Designing an antibody against a DUF2442 protein

The target is a DUF2442 domain-containing protein from Eubacteriales.

Target sequence: MPKITGLKPVEEYRIEIGFNNGNTIILDLKDKVQTTRFRELMDTNFFQQIKTDGNRIYWGEMTEISVTEIFELAQREIEDYF

Starting antibody Fv, numbered sequentially along each chain: VH: EVQLVESGGGLVQPGKSLKLSCEASGFKDPGSSLHWVRQAPGRGLESVAYISHTSSSKKYADAVKGRFTVSRDNAKNLLFLQMNILKSEDTAMYYCARLISRNDYWGQGTMVTVSS VL: DIQMTQSPSSLPASLGDRVTINCQASQDIGNDLNWYQQKPGKAPKLLIYYAGFLADGVPSRFSGSGSGRDSSFTISSLESEDIGSYYCQQDENVVFTFGPGTKLEIK

Predicted complex (target, then binder):
Amino acid sequence: MPKITGLKPVEEYRIEIGFNNGNTIILDLKDKVQTTRFRELMDTNFFQQIKTDGNRIYWGEMTEISVTEIFELAQREIEDYF
Amino acid sequence: EVQLVESGGGLVQPGKSLKLSCEASGFKDPGSSLHWVRQAPGRGLESVAYISHTSSSKKYADAVKGRFTVSRDNAKNLLFLQMNILKSEDTAMYYCARLISRNDYWGQGTMVTVSS
Amino acid sequence: DIQMTQSPSSLPASLGDRVTINCQASQDIGNDLNWYQQKPGKAPKLLIYYAGFLADGVPSRFSGSGSGRDSSFTISSLESEDIGSYYCQQDENVVFTFGPGTKLEIK
Repeated sequence: MPKITGLKPVEEYRIEIGFNNGNTIILDLKDKVQTTRFRELMDTNFFQQIKTDGNRIYWGEMTEISVTEIFELAQREIEDYF
Repeated sequence: EVQLVESGGGLVQPGKSLKLSCEASGFKDPGSSLHWVRQAPGRGLESVAYISHTSSSKKYADAVKGRFTVSRDNAKNLLFLQMNILKSEDTAMYYCARLISRNDYWGQGTMVTVSS
Repeated sequence: DIQMTQSPSSLPASLGDRVTINCQASQDIGNDLNWYQQKPGKAPKLLIYYAGFLADGVPSRFSGSGSGRDSSFTISSLESEDIGSYYCQQDENVVFTFGPGTKLEIK
């Protein structure tokens, strides 16, 4: 499983996520910030405080997304458009 | 270690008011969003209210808009639900909940009975 | 508020059966749908989030699928501890609504 090596929160609710295999994913949470899990990310200051330990991204103690979930959420975003 | 404890329920006549409390303890994060959810006897679950951790965002179910007000006191780890103009259909067990996806926290509930 | 319906309302089943519960929303909710289990006298327990993701500690015999207005929840092989009521819940916004519930009974 790839490790996270870089994070860049960008405008709105997008996150550029770099991995040790050289790949980059842009995860867009705009359609999830209305849900219970991610609602607090609507606070832009809190959203900007994203962190990683290489195996997940997280905000504070309670909000996290594992590498596996990052790939699954990106795939579901594509499915929801089509 | 994490606990949510509701209180303030009871028997009340229609048109009257009641204030529920929920005490949160054992959380390491100073705050998160909190919800009130109710369940009428023998019936299903119904969302009532939401409050963000800073109280900057509050949302209500249509059935309670204009009658119920959610608030919180983070210094005391308390969540409140002020219920005005109570109706018989408000009779339910009221739960407070901290919903964080993958692992929710719920209180034991406090019973509110609205009867003439 | 978004209205949720469920079918069936009551479901008698035998141990080892494959059980499916269906849920429909009054409008498109994407995959912003959760499934809860509630045992008598207990608070609800989250099983499935975002239509198909397992919550922490939930056995793999539970699964969910769906998007838009229609979703389903499946227990691949019913066990005795699965007795209880099951609720779908839309999470399109933080004032979510639940389905009316499905009572699952072992016959």

All structures and binding effects here are computed rather than measured, and they may be mistaken.

We begin by swapping F to Y at light-chain position 53, in CDR-L2, and predicted affinity is lower. The original ring rests against target E69, E72, L73 and R76. Tyrosine adds only a hydroxyl, but this candidate has no reliable modelled pose, so we cannot trace the loss to a contact. The starting antibody remains our working design.

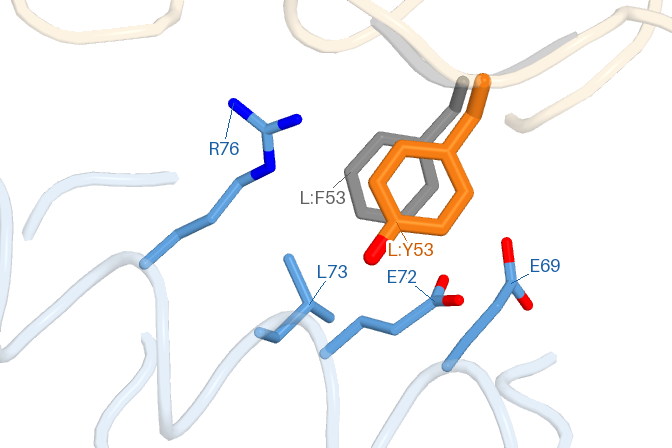
Light-chain F to Y at position 53, laid onto the earlier pose near target E69, E72, L73 and R76, with the old side chain gray, the new one orange and the target's residues blue. The close-ups each come from a single predicted structure, whose polar contacts are dashed; the text goes by what most predictions agree on, which may be fewer bonds.

The next candidate has three heavy-chain swaps: G to S at position 31, L to D at 99 and S to R at 101. Predicted affinity again comes out lower. Beforehand, heavy-chain G31 only grazes target E40, while L99 and S101 in CDR-H3 lie against target T36 and R37. Putting a charge in place of a leucine, or an arginine beside another arginine, could be costly, but the pose is too uncertain to tell. We keep none of them.

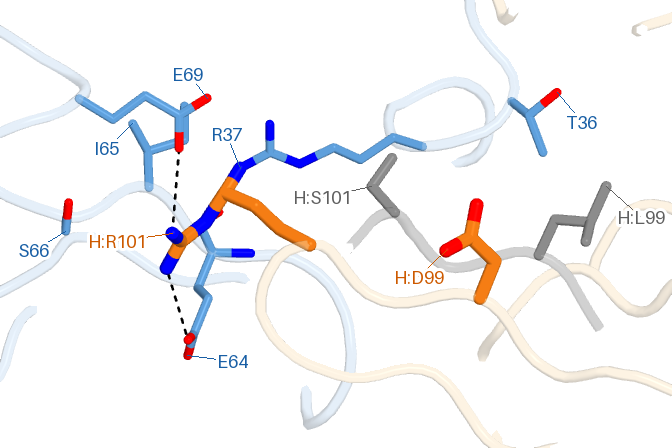
Heavy-chain L to D at position 99 and S to R at 101, with target T36, R37, E64 and E69.

In light-chain CDR-L1, we swap G to D at position 30 and N to R at 31, and predicted affinity is higher. The glycine has no steady contact, whereas the aspartate forms a salt bridge with target K32. Light-chain position 31 gives up its hydrogen bond to that lysine and now just reaches target E72. Elsewhere, heavy-chain R102 loses its salt bridge to target E69 but escapes the like charge of target R37. Better charge matching is a plausible explanation, though we cannot divide the credit. Both swaps enter the working design.

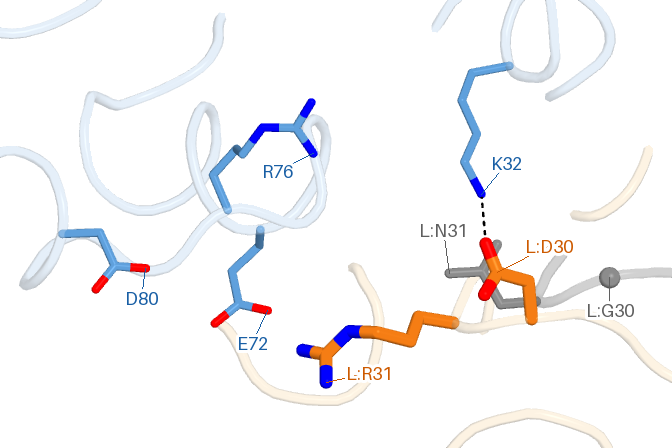
Light-chain G to D at position 30 and N to R at 31, with target K32, E72, R76 and D80.

Back on the heavy chain, we try H to A at position 53, S to E at 57 and I to G at 100. Together they give higher predicted affinity. In CDR-H2, heavy-chain E57 turns a hydrogen bond with target R39 into a salt bridge. The other swaps remove contacts: the histidine's hydrogen bonding to target E40, and the isoleucine's packing on target M62, which heavy-chain R98 now leans on. The charge pair may outweigh those losses, or smaller residues may let the loops settle. All three are carried forward.

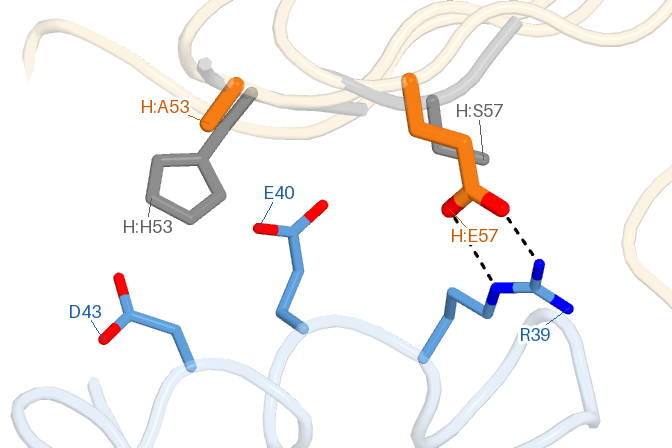
Heavy-chain H to A at position 53 and S to E at 57, with target R39, E40 and D43.

Now we pair heavy-chain L to Y at position 99 with light-chain F to D at 53, for a lower predicted affinity. The tyrosine keeps the leucine's contact with target T36 and extends to R37. The aspartate replaces a ring lying on target T68 and E69 with a negative charge close to target E69 and E72. Repulsion is the likelier culprit, although the bulkier tyrosine could contribute. The working design stands.

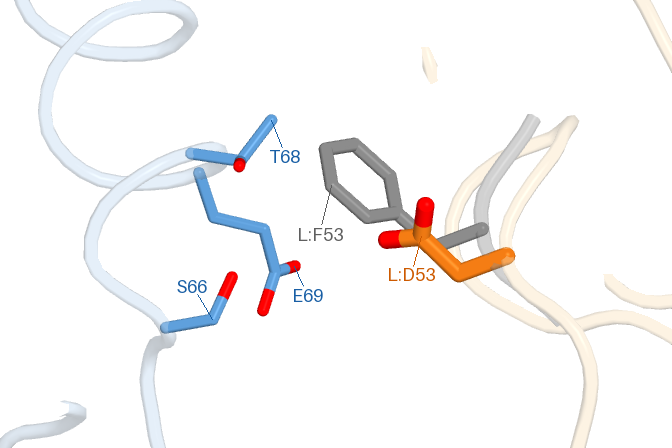
Light-chain F to D at position 53, with target S66, T68 and E69.

Two light-chain swaps follow, D to E at position 30 and Y to E at framework position 49, and predicted affinity is lower. In the working design, light-chain D30 bridges to both K32 and R76 of the target. The longer glutamate loses these partners and sits near the target's own D31. Light-chain E49 does pair with target K32, but gives up the tyrosine's packing against target R37. It seems that a new salt bridge need not repay the contacts lost, and we drop both swaps.

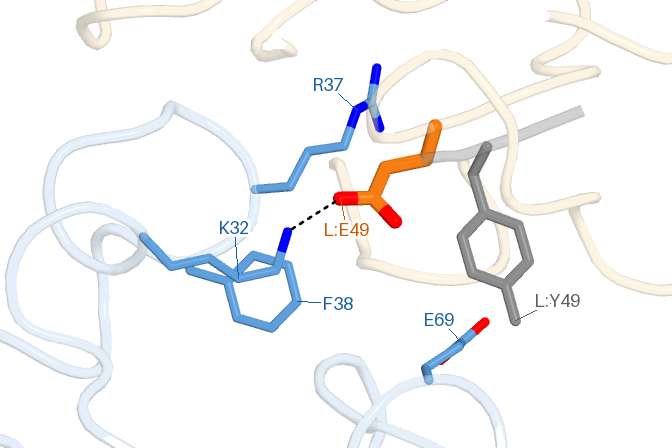
Light-chain Y to E at position 49, with target K32, R37, F38 and E69.

With heavy-chain K to N at position 28, in CDR-H1, predicted affinity is essentially unchanged. Both residues lie against target E61 and hydrogen-bond to it through their backbone. Asparagine adds a side-chain hydrogen bond but removes a positive charge, so the effects may cancel, or the backbone may matter most. We retain the lysine.

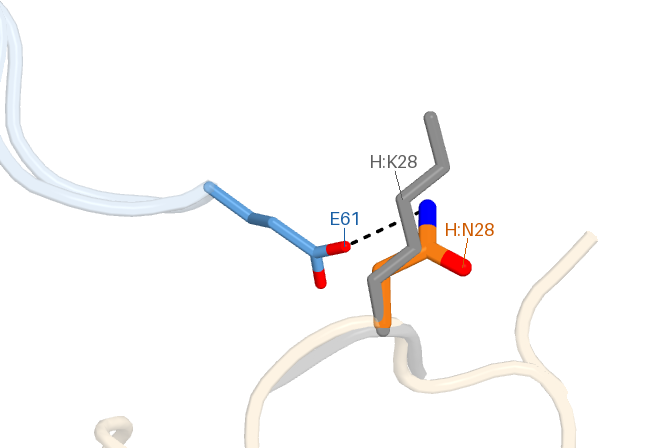
Heavy-chain K to N at position 28, with target E61.

Next come heavy-chain R to K at position 98, light-chain R to H at 31 and light-chain Y to P at 50. Predicted affinity is far lower. Heavy-chain position 98 still touches target M62 but loses its salt bridge to E61, and light-chain position 31 loses the one it has formed with target E72. In CDR-L2, light-chain Y50 covers target E69, E72 and L73, while proline offers only a backbone hydrogen bond to target R37. Light-chain D30 also parts from target R76. With so much lost together, no single swap can be blamed, and none is kept.

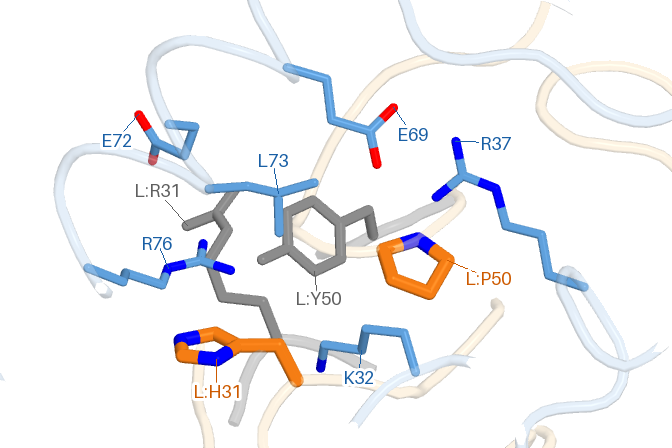
Light-chain Y to P at position 50 and R to H at 31, with target R37, E69, E72, L73 and R76.

In heavy-chain CDR-H3, swapping R to V at position 98 and Y to K at 105 leaves predicted affinity about level. Valine preserves the packing on target M62 without the salt bridge to E61, and lysine only brushes the methionine that the tyrosine rested on. That bridge therefore looks dispensable, at least in this pairing, which makes it a weak explanation for the previous drop. The working design stays as it is.

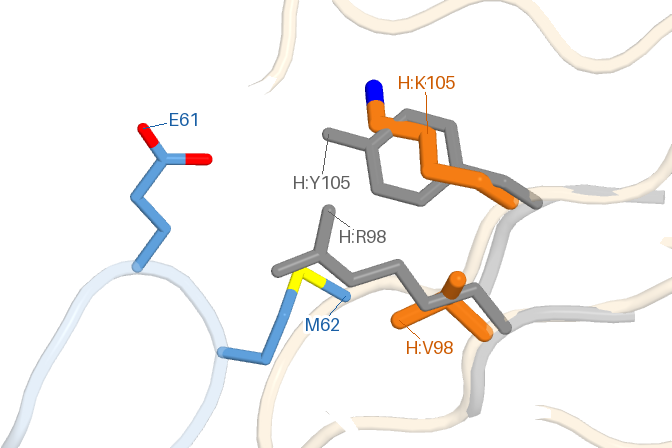
Heavy-chain R to V at position 98 and Y to K at 105, with target E61 and M62.

We then combine heavy-chain F to Y at position 27, heavy-chain Y to F at 50 and light-chain Y to L at 50. The result is much lower predicted affinity. Heavy-chain position 27 hardly meets target E61 either way, though its neighbors K28 and D29 lose contacts there, and heavy-chain F50 packs more closely on target R39. Light-chain L50 only skims the helix that the tyrosine covered. Both large drops so far remove light-chain Y50, which suggests that its broad ring matters, although neither tests it alone. These swaps are set aside.

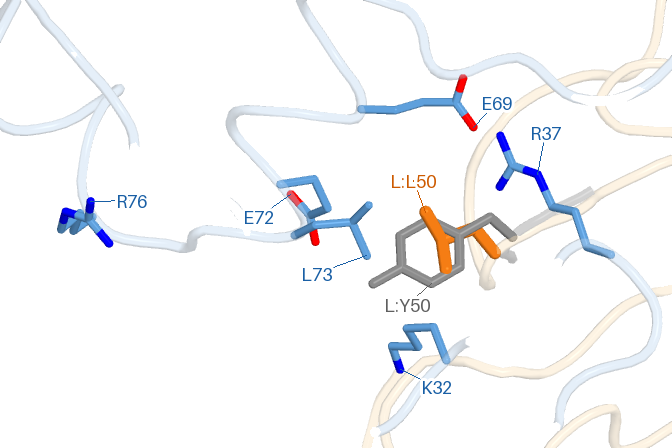
Light-chain Y to L at position 50, with target R37, E69, E72 and L73.

Heavy-chain A to T at position 53, together with light-chain D to N at 91, makes little difference to predicted affinity. Threonine restores a hydrogen bond to target E40. In CDR-L3, the aspartate touches target T35 and hydrogen-bonds to T36 and the backbone of R37, whereas asparagine holds just a backbone-to-backbone bond with T36. A gain may be offsetting a loss, and we keep neither swap.

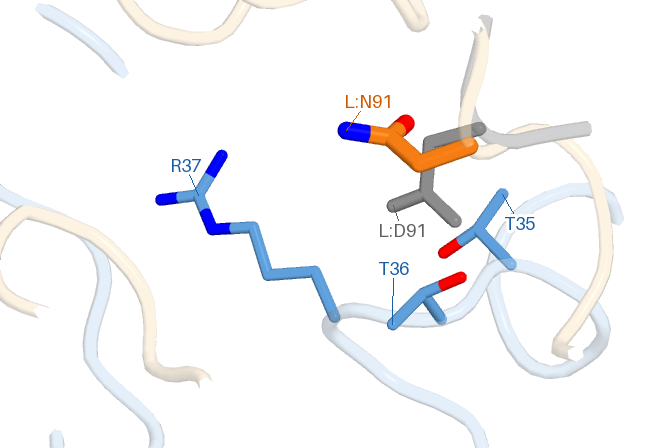
Light-chain D to N at position 91, with target T35, T36 and R37.

Nearby, we swap N to E at light-chain position 93, and predicted affinity is higher. The backbone hydrogen bond to target T36 persists, but the asparagine's bond to target R39 disappears. Light-chain D91 shifts too, trading contacts with target T35 and R37 for a backbone-to-backbone bond with T36. An acid could suit this basic neighborhood, yet no new salt bridge appears, so the contacts do not clearly explain the gain. The glutamate joins the working design.

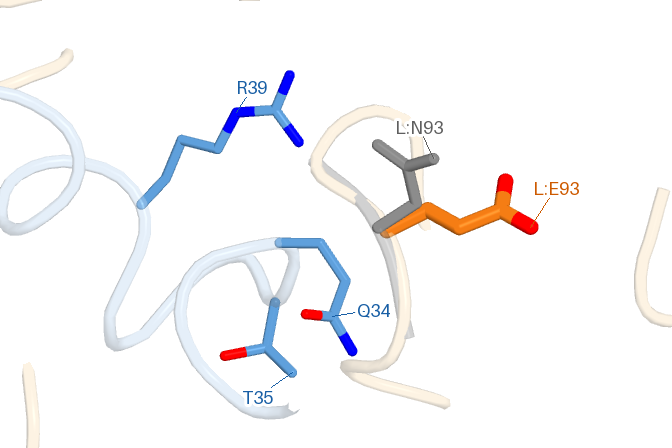
Light-chain N to E at position 93, with target Q34, T35 and R39.

Predicted affinity holds about steady when we swap heavy-chain N to S at position 103, light-chain E to Y at 92 and light-chain F to I at 96. Before and after, heavy-chain position 103 scarcely reaches target M62, and light-chain position 92 scarcely reaches target Q34 and T35. Isoleucine packs against target T36, as phenylalanine does. Such similar contacts probably account for the tolerance, and the working design is unchanged.

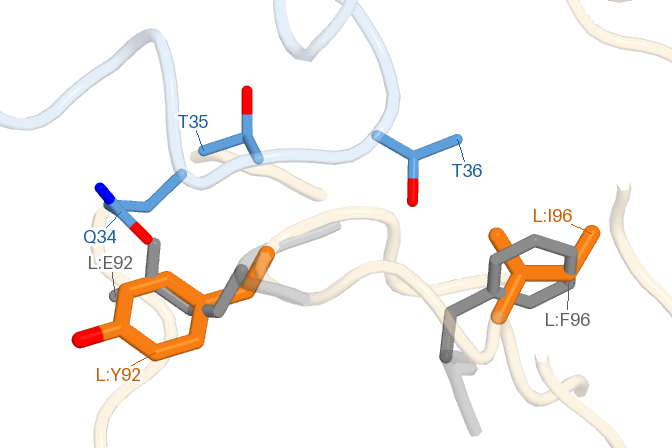
Light-chain E to Y at position 92 and F to I at 96, with target Q34, T35 and T36.

We return to light-chain F to Y at position 53, and this time predicted affinity is about the same. The ring stays on target E69, leaves T68 and adds a hydrogen bond to E72, perhaps an even trade. This swap lowered predicted affinity in the starting antibody, so its effect appears to depend on the surrounding residues. Phenylalanine stays.

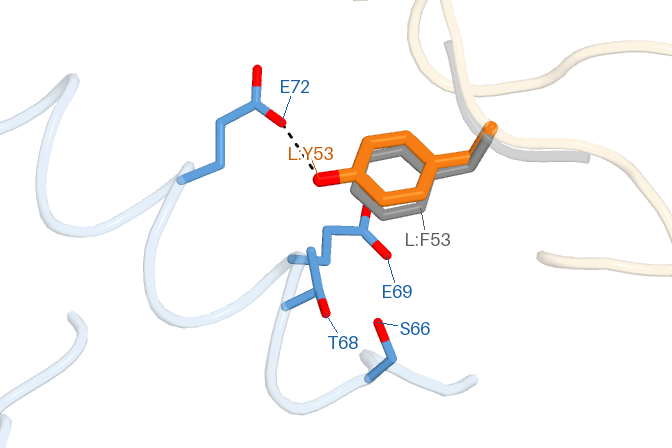
Light-chain F to Y at position 53, with target S66, T68, E69 and E72.

Swapping D to G at light-chain position 91 yields lower predicted affinity. Glycine retains the backbone-to-backbone bond with target T36 and even adds further backbone bonding, so the contacts do not explain the loss. Asparagine was tolerated in an earlier pairing, hinting that a side chain here helps hold the loop's shape. We keep the aspartate.

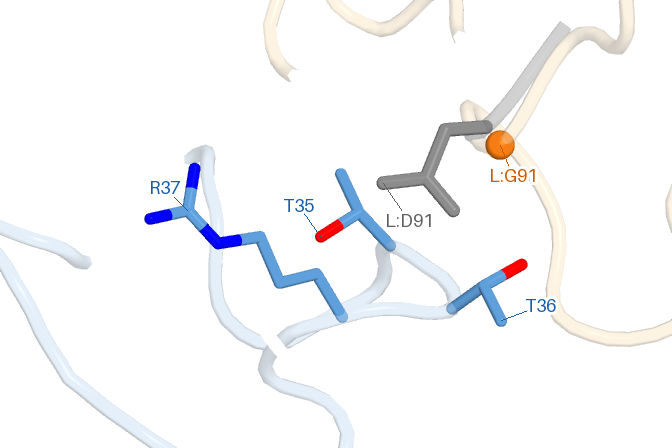
Light-chain D to G at position 91, with target T35, T36 and R37.

The best design overall carries heavy-chain A53, E57 and G100 with light-chain D30, R31 and E93. Its predicted affinity is far higher than at the start, and its interface is modelled with confidence.

Final sequence: VH: EVQLVESGGGLVQPGKSLKLSCEASGFKDPGSSLHWVRQAPGRGLESVAYISATSSEKKYADAVKGRFTVSRDNAKNLLFLQMNILKSEDTAMYYCARLGSRNDYWGQGTMVTVSS VL: DIQMTQSPSSLPASLGDRVTINCQASQDIDRDLNWYQQKPGKAPKLLIYYAGFLADGVPSRFSGSGSGRDSSFTISSLESEDIGSYYCQQDEEVVFTFGPGTKLEIK

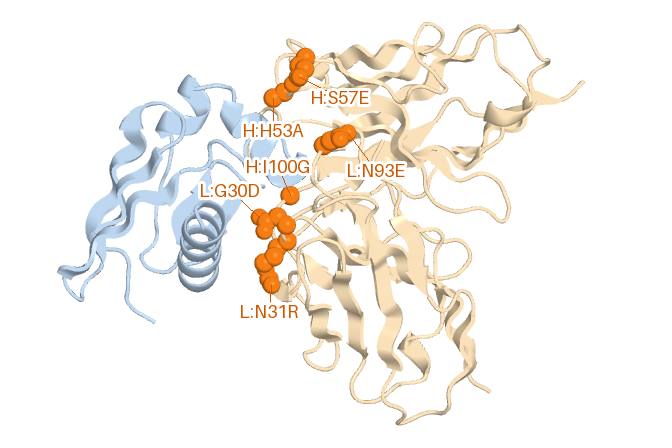
The final complex, with the target pale blue, the antibody pale orange and side chains that differ from the start shown as orange spheres.

So what does this target want? The predictions favor charges matched to local partners. Light-chain D30 meets target K32 and R76, light-chain D32 meets K32, and heavy-chain E57 meets R39. Conversely, light-chain R31 and heavy-chain R102 pair with target E72 and E64. Glutamate at light-chain position 93 is the one gain isolated by a single swap.

They also favor aromatic rings at light-chain positions 49, 50 and 53, against target R37 and the helix from T68 to L73. Target T36 is held by heavy-chain L99, a hydrophobic residue at light-chain position 96 and the CDR-L3 backbone, while heavy-chain K28, D29 and S101 bond around target E61 to E64. Small residues are accommodated at heavy-chain positions 53 and 100.

The predictions argue against glycine at light-chain position 91. From combined swaps, and so less certainly, they discourage replacing light-chain Y50 or heavy-chain L99, lengthening light-chain D30, and putting acids at light-chain positions 49 or 53.